# Designing an antibody against a mycobacterial helix-turn-helix protein

The target is a helix-turn-helix domain-containing protein from Mycobacteriaceae, and the binder is an antibody Fv, a heavy and a light variable domain. Residues are numbered sequentially along each chain shown, not by an antibody scheme.

Target sequence: MTERHGCNSPDDSDLLTVQEAATTLRVTDRTVQRYIQQGHLKGVRLPGGRLLRVRRADVEALAKAVAL

Starting antibody: VH: QVQLVQSGAEVKKPGASVKVSCKASGYDVDVSFLSWVRQAPGQGIEWMGWIHFASGNANYAQKVQGRVTMTTDRSTSTAYMDLRSLRSDDTAVYYCARTILHPLRDGNLSHDLDVWGQGTTVTVSS VL: DVVMTQSPLSLPVTLGQPASISCRSSQSLLDSDGNTFLNWFQQRPGQSPRRLIYKVSNRDSGVPDRFSGSGSGTDFTLKISRVEAEDVGFYYCMQNLQLPLTFGGGTKVEIK

The predicted pose of the binder on its target:
Amino acid sequence: MTERHGCNSPDDSDLLTVQEAATTLRVTDRTVQRYIQQGHLKGVRLPGGRLLRVRRADVEALAKAVAL
Amino acid sequence: QVQLVQSGAEVKKPGASVKVSCKASGYDVDVSFLSWVRQAPGQGIEWMGWIHFASGNANYAQKVQGRVTMTTDRSTSTAYMDLRSLRSDDTAVYYCARTILHPLRDGNLSHDLDVWGQGTTVTVSS
Amino acid sequence: DVVMTQSPLSLPVTLGQPASISCRSSQSLLDSDGNTFLNWFQQRPGQSPRRLIYKVSNRDSGVPDRFSGSGSGTDFTLKISRVEAEDVGFYYCMQNLQLPLTFGGGTKVEIK
Repeated sequence: MTERHGCNSPDDSDLLTVQEAATTLRVTDRTVQRYIQQGHLKGVRLPGGRLLRVRRADVEALAKAVAL
Repeated sequence: QVQLVQSGAEVKKPGASVKVSCKASGYDVDVSFLSWVRQAPGQGIEWMGWIHFASGNANYAQKVQGRVTMTTDRSTSTAYMDLRSLRSDDTAVYYCARTILHPLRDGNLSHDLDVWGQGTTVTVSS
Repeated sequence: DVVMTQSPLSLPVTLGQPASISCRSSQSLLDSDGNTFLNWFQQRPGQSPRRLIYKVSNRDSGVPDRFSGSGSGTDFTLKISRVEAEDVGFYYCMQNLQLPLTFGGGTKVEIK
């Protein structure tokens, strides 16, 4: 699995919505937004500036860090 | 055999910057957070903030907000703390510490500092 | 911010005798799940802090059983049942219920 960044990213499947991240972490959408605000997850804004995503790899890494 | 090894002592003049490194080994750094704290001579311990290795996201204590930048280099498993506009009261031993997260019912995460680096003495004097 | 207050500031102890260090928080460290977020750290002379105890009473790996923690809510105690020469140094409590993380002012344990 490669970690890449680019225009019209080929990694779009590697980005989760807030709702998808919340499902993965078993928390609420509001909690995921709080994690982004606090810097526990990095928010990624899509072109156009309003849509917020998080990287799947970062969500999985956070889940492992909490499960320790 | 989790280890955090920090860079060596620094002597700086007021107004300068210092960048302290913290190299992690013995665990998967990409799933971890790292906190920075400092201890001035004869003083208690003050938390400065934390950074998530994999994402580069950080949270800084208000007292140092605007003067500190924390970064990571995942390829070398090394975290950095850059403190700018140094003042004499920034003289301290600076520590990095591995951070374990515990979920709280209110949706926050608690931060637990389980393994510490050896410390880096930063002296700020004219 | 949660203020952490330790006493005593200095604790001279005879080898082989017990030592007791108190820590109080300005607000409860109990979360809604019944966990209490209070840690103890040891700092030997010239060394970095080492975590001894987490969540009030859980000893960290490699910590001798002469160290024990207790307490609830806002009032906590670290005990050393029989002080040894290697126990000299500073001890700090820390709360990790909320940011910013805050530490007690420290207690210096020394042999008299």

Helix-turn-helix domains are best known for binding DNA. Here the antibody sits on a surface built from several target helices and the loops beside them. Target Thr31, Arg34, Tyr35 and Gln38 lie on one helical stretch, with Gly39, His40 and Lys42 in the loop after it. Ala57, Asp58, Ala61, Leu62, Lys64, Ala65 and Val66 form another helical face. The surface mixes greasy patches with positive charge.

In the starting model, heavy Val31 and Phe33 (CDR-H1) rest against Lys64 and against His40 and Leu62. Heavy Trp50 and Asn57 (CDR-H2) cover Gly39, His40 and Lys42. In CDR-H3, Leu101 and Pro103 meet Val66, Leu109 meets Tyr35 and His40, Asp106 hydrogen-bonds to Arg34 through its backbone, and Asn108 and His111 hydrogen-bond to Gln38 and His40.

All structures and binding effects described here are computed predictions; none has been measured in a laboratory.

## Heavy Asn59Thr/Leu109Ile

Can two conservative swaps improve the fit? Heavy Asn59 only grazes target Gln38, while heavy Leu109 is in firm contact with Tyr35 and His40. This candidate is predicted to diminish binding, so the starting design remains the running best. The model places neither new side chain reliably, so the contacts offer no explanation.

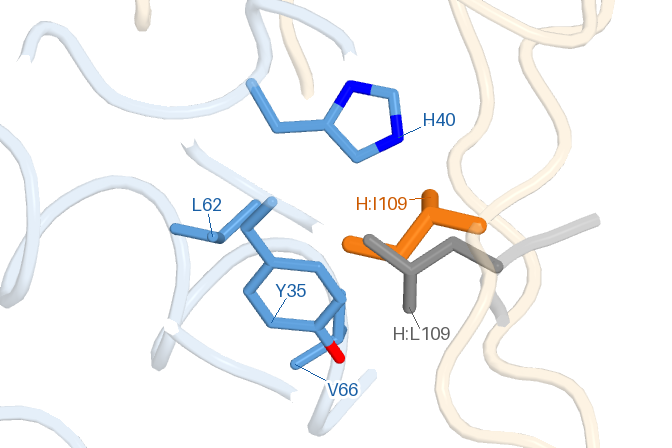
Heavy Leu109Ile near target Tyr35, His40, Leu62 and Val66, with the old side chain in gray, the new one in orange and the target's residues in blue. The close-ups each come from a single predicted structure, whose polar contacts are dashed; the text counts only contacts that most of the models share.

## Heavy Gly107Ile/Leu109Glu

What if CDR-H3 gains bulk at one position and a negative charge at another? Heavy Gly107 lies lightly against target Thr31, Arg34 and Tyr35; Leu109 again covers Tyr35 and His40. The calculation disfavors the pair, and the running best is unchanged. Neither new residue has a dependable modelled position. Glutamate's charge may be a poor stand-in for leucine's greasy surface, but the two effects can't be separated.

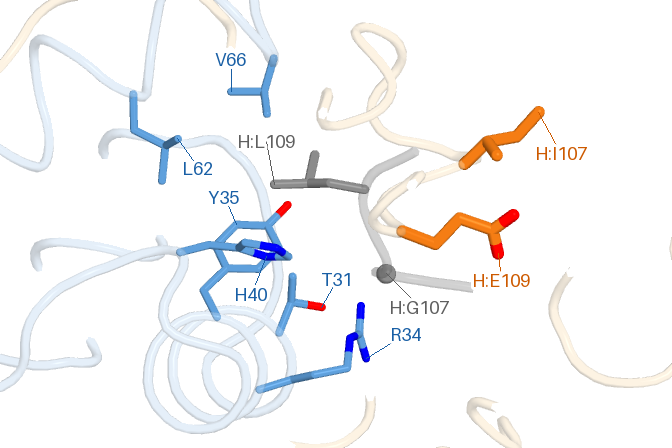
Heavy Gly107Ile and Leu109Glu near target Thr31, Arg34, Tyr35, His40, Leu62 and Val66.

## Heavy His52Asn/Ala54Tyr/Asn57Gly

Does CDR-H2 have room for a different set of contacts? Heavy His52 only brushes target His40, Asp58 and Ala61, Ala54 has no steady partner, and Asn57 lies against Lys42. The triple substitution is predicted to strengthen binding by a large margin and becomes the running best, with all three changes carried forward.

The Asn52 side chain now hydrogen-bonds to the backbone of His40, and Tyr54 covers Ala57, Asp58 and Ala61. Gly57 gives up Lys42 and just grazes Gly39. Elsewhere, Val31 adds Ala65 and Leu68, and Leu109 adds Val66. Tyrosine's large aromatic ring probably helps by offering surface that alanine lacks, though no single substitution can be credited.

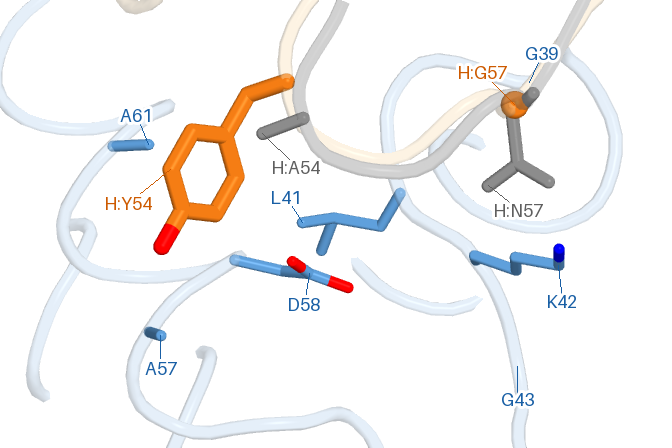
Heavy Ala54Tyr and Asn57Gly near target Gly39, Leu41, Lys42, Gly43, Ala57, Asp58 and Ala61.

## Heavy Phe33Ile/Asn59Gln

Can an aliphatic side chain replace an aromatic one while a polar neighbor grows longer? Heavy Phe33 sits against target His40 and Leu62. In the running best, the Asn59 side chain hydrogen-bonds to the backbone of Gln38 and also packs there. This candidate is predicted to weaken binding and is set aside.

Ile33 merely skims Ala65, and Gln59 keeps only a light touch on Gln38. Val31 loses Ala65 and Leu68, and Trp50 loses Gln38, despite new contacts from Leu101 to His40 and Asn108 to Gln38. Glutamine's extra length may misplace the polar group that asparagine offered.

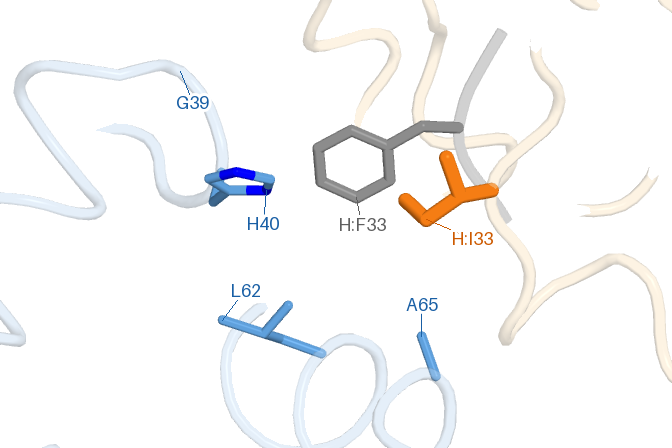
Heavy Phe33Ile near target Gly39, His40, Leu62 and Ala65.

## Heavy Gly57Asp/Leu101Arg/Gly107Tyr

How does the interface take two charges and a large ring? Heavy Gly57 skims target Gly39, Leu101 packs against Val66, and Gly107 hydrogen-bonds to Tyr35 through its backbone. The combination is predicted to destabilize the complex severely, and the running best stands. None of the three new side chains is placed with confidence. One plausible cost is arginine's charge where leucine met a greasy valine.

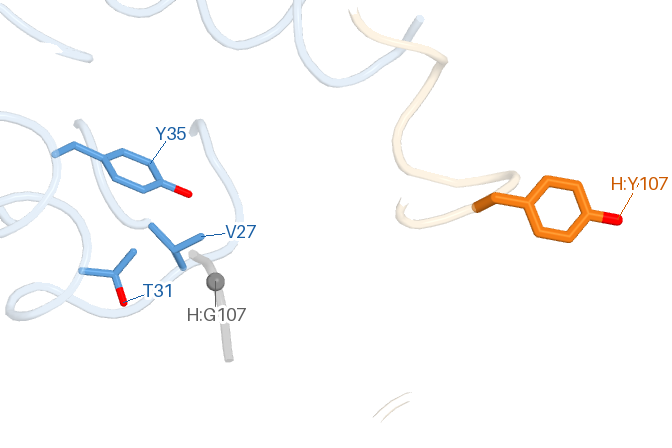
Heavy Gly107Tyr laid onto the earlier design's pose, near target Val27, Thr31 and Tyr35.

## Heavy Phe33Gln/Trp50His/Asn52Gly

What happens when three contact residues change at once? Heavy Phe33 covers target His40 and Leu62, Trp50 packs on Gln38 and His40, and the Asn52 side chain hydrogen-bonds to the backbone of His40. The calculation sees next to no difference, so the running best is kept.

Gln33 has only faint contact with Gly39 and His40, and Gly52 has none that is steady. His50, however, hydrogen-bonds through its side chain to the backbone of Gln38. Leu101 trades Val66 for His40, and Asn108 no longer packs on Arg34. The new histidine bond may offset some of the lost packing.

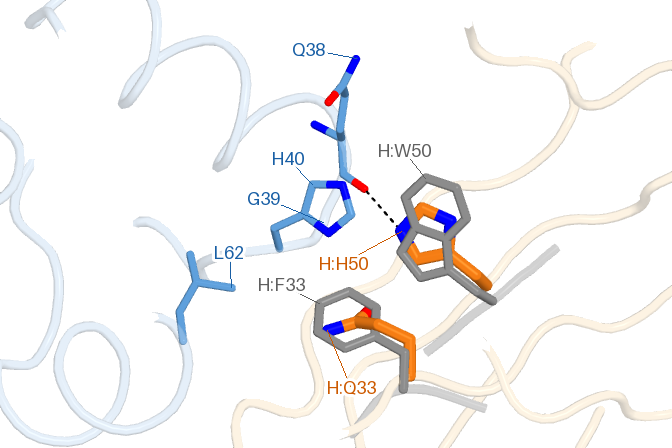
Heavy Phe33Gln and Trp50His near target Gln38, Gly39, His40 and Leu62.

## Heavy Ser55Gly/Leu101Phe/Gly107Leu

Would larger greasy residues in CDR-H3 pay for a trimmed CDR-H2? Heavy Ser55 packs on target Asp58, Leu101 on Val66, and Gly107 supplies its backbone hydrogen bond to Tyr35. This candidate is strongly disfavored by the calculation and is not adopted. All three replacements lack a trustworthy position. Leucine's bulk where glycine has no side chain is one possible problem, but the contacts can't confirm it.

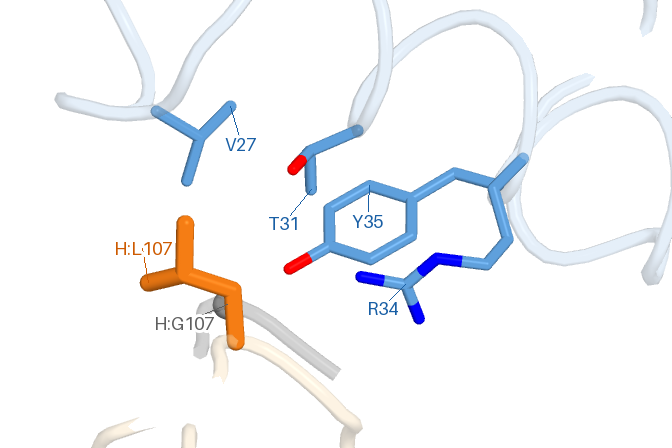
Heavy Gly107Leu near target Val27, Thr31, Arg34 and Tyr35.

## Heavy Val31Ile/Asn59Ile

Is there space for slightly more grease? Heavy Val31 touches target Lys64, Ala65 and Leu68, while the Asn59 side chain hydrogen-bonds to the backbone of Gln38. Predicted binding drops sharply, leaving the running best in place.

Ile31 keeps only Leu68, and Ile59 moves to Gly39. Phe33 and Trp50 lose their packing on His40 and Gln38 respectively, and Asn52 loses its hydrogen bond. A likely contributor is that isoleucine's side chain cannot hydrogen-bond as asparagine's did.

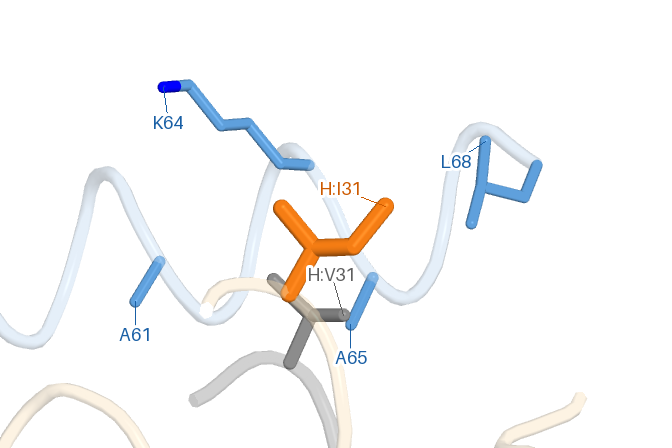
Heavy Val31Ile near target Ala61, Lys64, Ala65 and Leu68.

## Heavy Ser55Glu/Asn108Ser

Can an acidic residue reach the target's lysine without upsetting its aspartate? Heavy Ser55 packs on target Asp58, and Asn108 both hydrogen-bonds to and packs on Arg34. The pair is predicted to weaken binding; the running best holds.

Glu55 does gain contacts with Leu41 and Lys42, including hydrogen bonds involving both residues' backbones at Lys42. It also puts a negative charge close to Asp58, a likely penalty. Ser108 touches Arg34, Tyr35 and Gln38 only lightly, and Gly107 loses its bond to Tyr35.

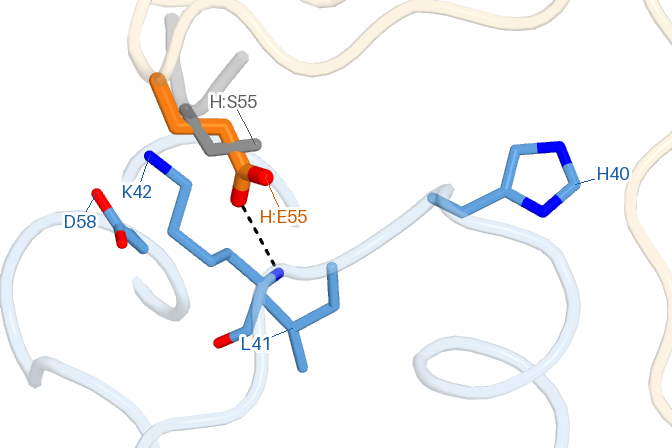
Heavy Ser55Glu near target His40, Leu41, Lys42 and Asp58.

## Heavy Pro103Met/Light Phe37Tyr

Could a longer, flexible side chain do more at the tip of CDR-H3? Heavy Pro103 now barely meets target Val66, and light Phe37 has no steady target contact. Together the substitutions are predicted to boost binding, and both enter the running best.

Met103 packs on Val27 and Val66, whereas light Tyr37 still has no steady contact. Methionine's longer greasy side chain plausibly accounts for the gain, although the light-chain change was not tested apart from it.

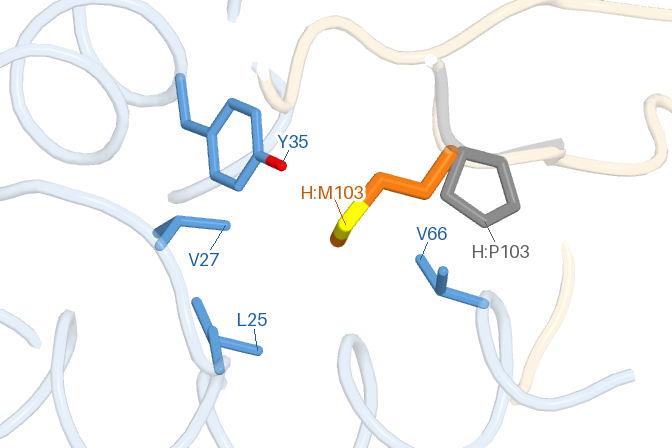
Heavy Pro103Met near target Leu25, Val27, Tyr35 and Val66.

## Heavy Phe33Ala/Thr99Gly/Light Leu97Ile

How much does the aromatic residue in CDR-H1 matter? Heavy Phe33 covers target His40 and Leu62; heavy Thr99 and light Leu97 have no steady target contact. The trio is predicted to diminish binding, and none of it is kept.

No replacement makes a steady contact. Asn59 also loses its hydrogen bond to Gln38, and Leu101 its packing on Val66. Alanine's small size could explain the lost coverage, but Gln33 gave up similar packing earlier without a clear cost, so the case is incomplete.

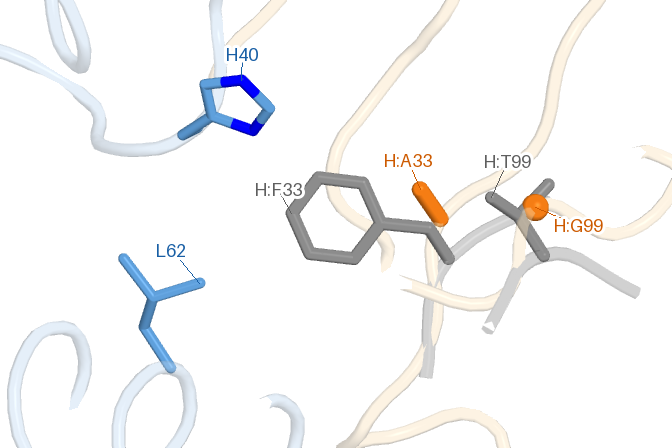
Heavy Phe33Ala and Thr99Gly near target His40 and Leu62.

## Heavy Phe33Arg/Asn52Ser/Met103Ile

Can new polar contacts make up for altered greasy ones? Heavy Phe33 packs on target His40 and Leu62, the Asn52 side chain bonds to the His40 backbone, and Met103 covers Val27 and Val66. The model expects much weaker binding, so the running best survives intact.

Arg33 hydrogen-bonds to the His40 backbone, Ser52 just grazes Ala61, and Ile103 retains Val66 but not Val27. Tyr54 gains Glu60 and Lys64, while Val31 and Trp50 lose contacts. Isoleucine's shorter reach may matter, though it can't be assigned the whole loss.

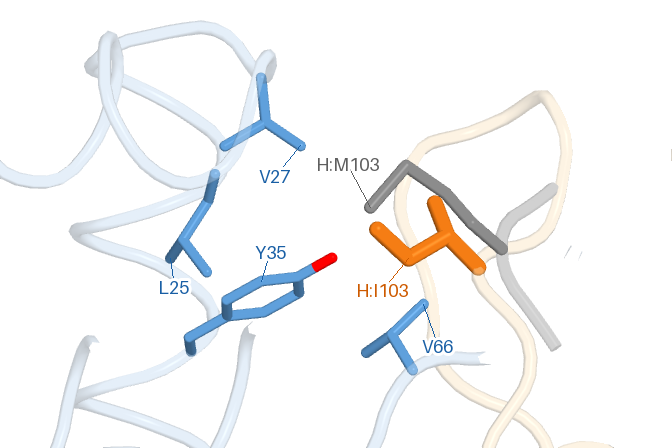
Heavy Met103Ile near target Leu25, Val27, Tyr35 and Val66.

## Heavy Trp50Asn/Gly107Ser/Asn108Val

What if a small polar residue replaces the tryptophan while CDR-H3 is retuned? Heavy Trp50 packs on target Gln38, Gly39 and His40; Gly107 makes its backbone bond to Tyr35; Asn108 bonds to and packs on Arg34. This set is predicted to destabilize the complex and is dropped.

Asn50 has no steady contact. Ser107 gains Val27 and Thr31, with backbone hydrogen bonds to Arg34 and Tyr35, but Val108 only skims Arg34 and His111 loses its bond to His40. Valine's side chain cannot hydrogen-bond, a probable part of the cost.

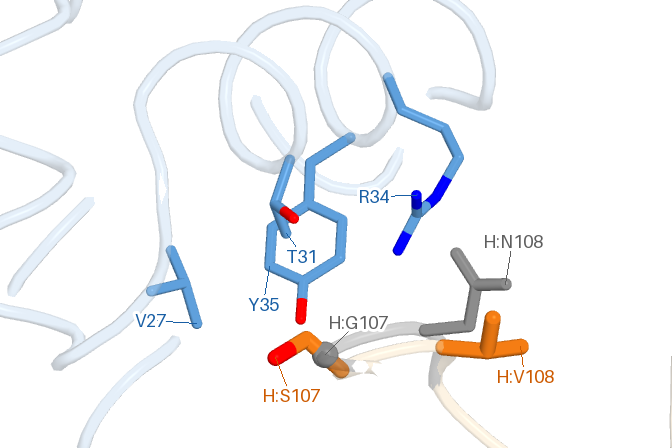
Heavy Gly107Ser and Asn108Val near target Val27, Thr31, Arg34 and Tyr35.

## Heavy Asp30Thr/Light Ser32Gly

Do changes at the margin register at all? Heavy Asp30 only brushes target Ala61, and light Ser32 has no steady contact. Predicted binding is essentially level, and the running best is retained. Thr30 brushes Ala61 just as lightly, and Gly32 remains without a steady partner. With so little contact before or after, a small effect is unsurprising.

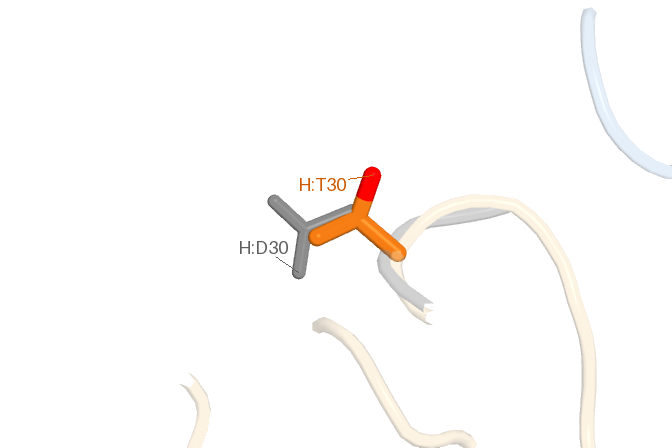
Heavy Asp30Thr, with no target residue close enough to be drawn.

## Heavy Asn52Ser/Gly107Ser/His111Lys

Can three polar replacements hold the same contacts? The heavy Asn52 side chain bonds to the target His40 backbone, Gly107 bonds to Tyr35 through its own backbone, and His111 hydrogen-bonds to His40. The calculation disfavors this candidate, and the running best stays put.

Ser107 keeps the Tyr35 bond and adds Val27 and Thr31; Lys111 keeps its bond to His40 and packs there too. Ser52, though, only grazes Gly39. Serine's shorter side chain may explain that lost bond, but Gly52 lost it earlier without a clear cost, so the contacts leave the result partly unexplained.

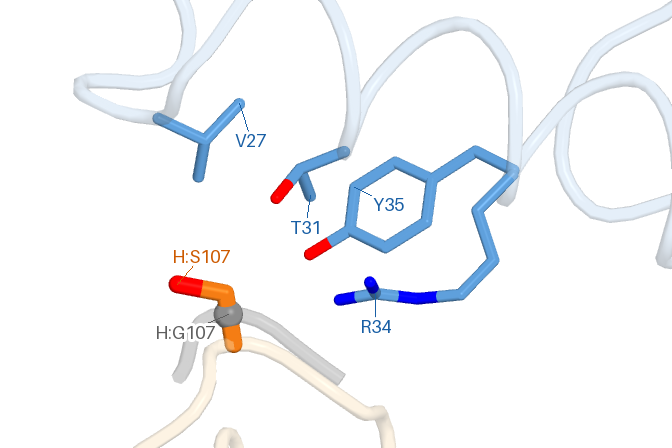
Heavy Gly107Ser near target Val27, Thr31, Arg34 and Tyr35.

## The overall best design

The best design carries heavy His52Asn, Ala54Tyr, Asn57Gly and Pro103Met, plus light Phe37Tyr. It is predicted to bind far more strongly than the starting antibody, with moderate confidence in its modelled interface.

Final antibody: VH: QVQLVQSGAEVKKPGASVKVSCKASGYDVDVSFLSWVRQAPGQGIEWMGWINFYSGGANYAQKVQGRVTMTTDRSTSTAYMDLRSLRSDDTAVYYCARTILHMLRDGNLSHDLDVWGQGTTVTVSS VL: DVVMTQSPLSLPVTLGQPASISCRSSQSLLDSDGNTYLNWFQQRPGQSPRRLIYKVSNRDSGVPDRFSGSGSGTDFTLKISRVEAEDVGFYYCMQNLQLPLTFGGGTKVEIK

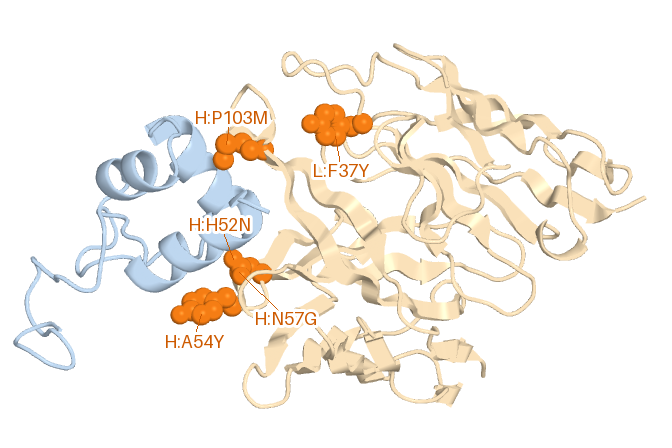
The whole final complex, with the target in pale blue, the binder in pale orange and the side chains that differ from the start as orange spheres.

## What this target wants from a binder

The predictions favor a heavy-chain interface; the light-chain positions tried make no steady target contact. In CDR-H2, they favor a large aromatic at 54 against Ala57, Asp58 and Ala61, alongside Asn52 and Gly57, which arrived with it. Asn59 looks worth keeping for its bond to the Gln38 backbone: threonine, glutamine and isoleucine all appeared in weaker candidates. Small, uncharged Ser55 suits the space by Asp58, where glutamate brings like charge.

In CDR-H3, the model favors greasy side chains at 101, 103 and 109, facing Val66 and its neighbors, with methionine preferred over proline at 103 in the pair tested. Charge at 101 or 109 is best avoided, but greasy shape matters too, since Phe101, Ile103 and Ile109 also featured in losing combinations. Gly107 is the safest choice at its position, and Asn108 suits Arg34 better than the serine or valine tried. His111 can bond to His40, and lysine can as well, without a demonstrated benefit.

CDR-H1 calls for more caution. Val31 fits beside Lys64 and Ala65, and Phe33 covers His40 and Leu62. Yet the Gln33/His50/Gly52 candidate came out level, so neither Phe33, Trp50 nor Asn52 is proven indispensable. Most substitutions were tested in groups, so these are preferences to test one at a time, not settled rules.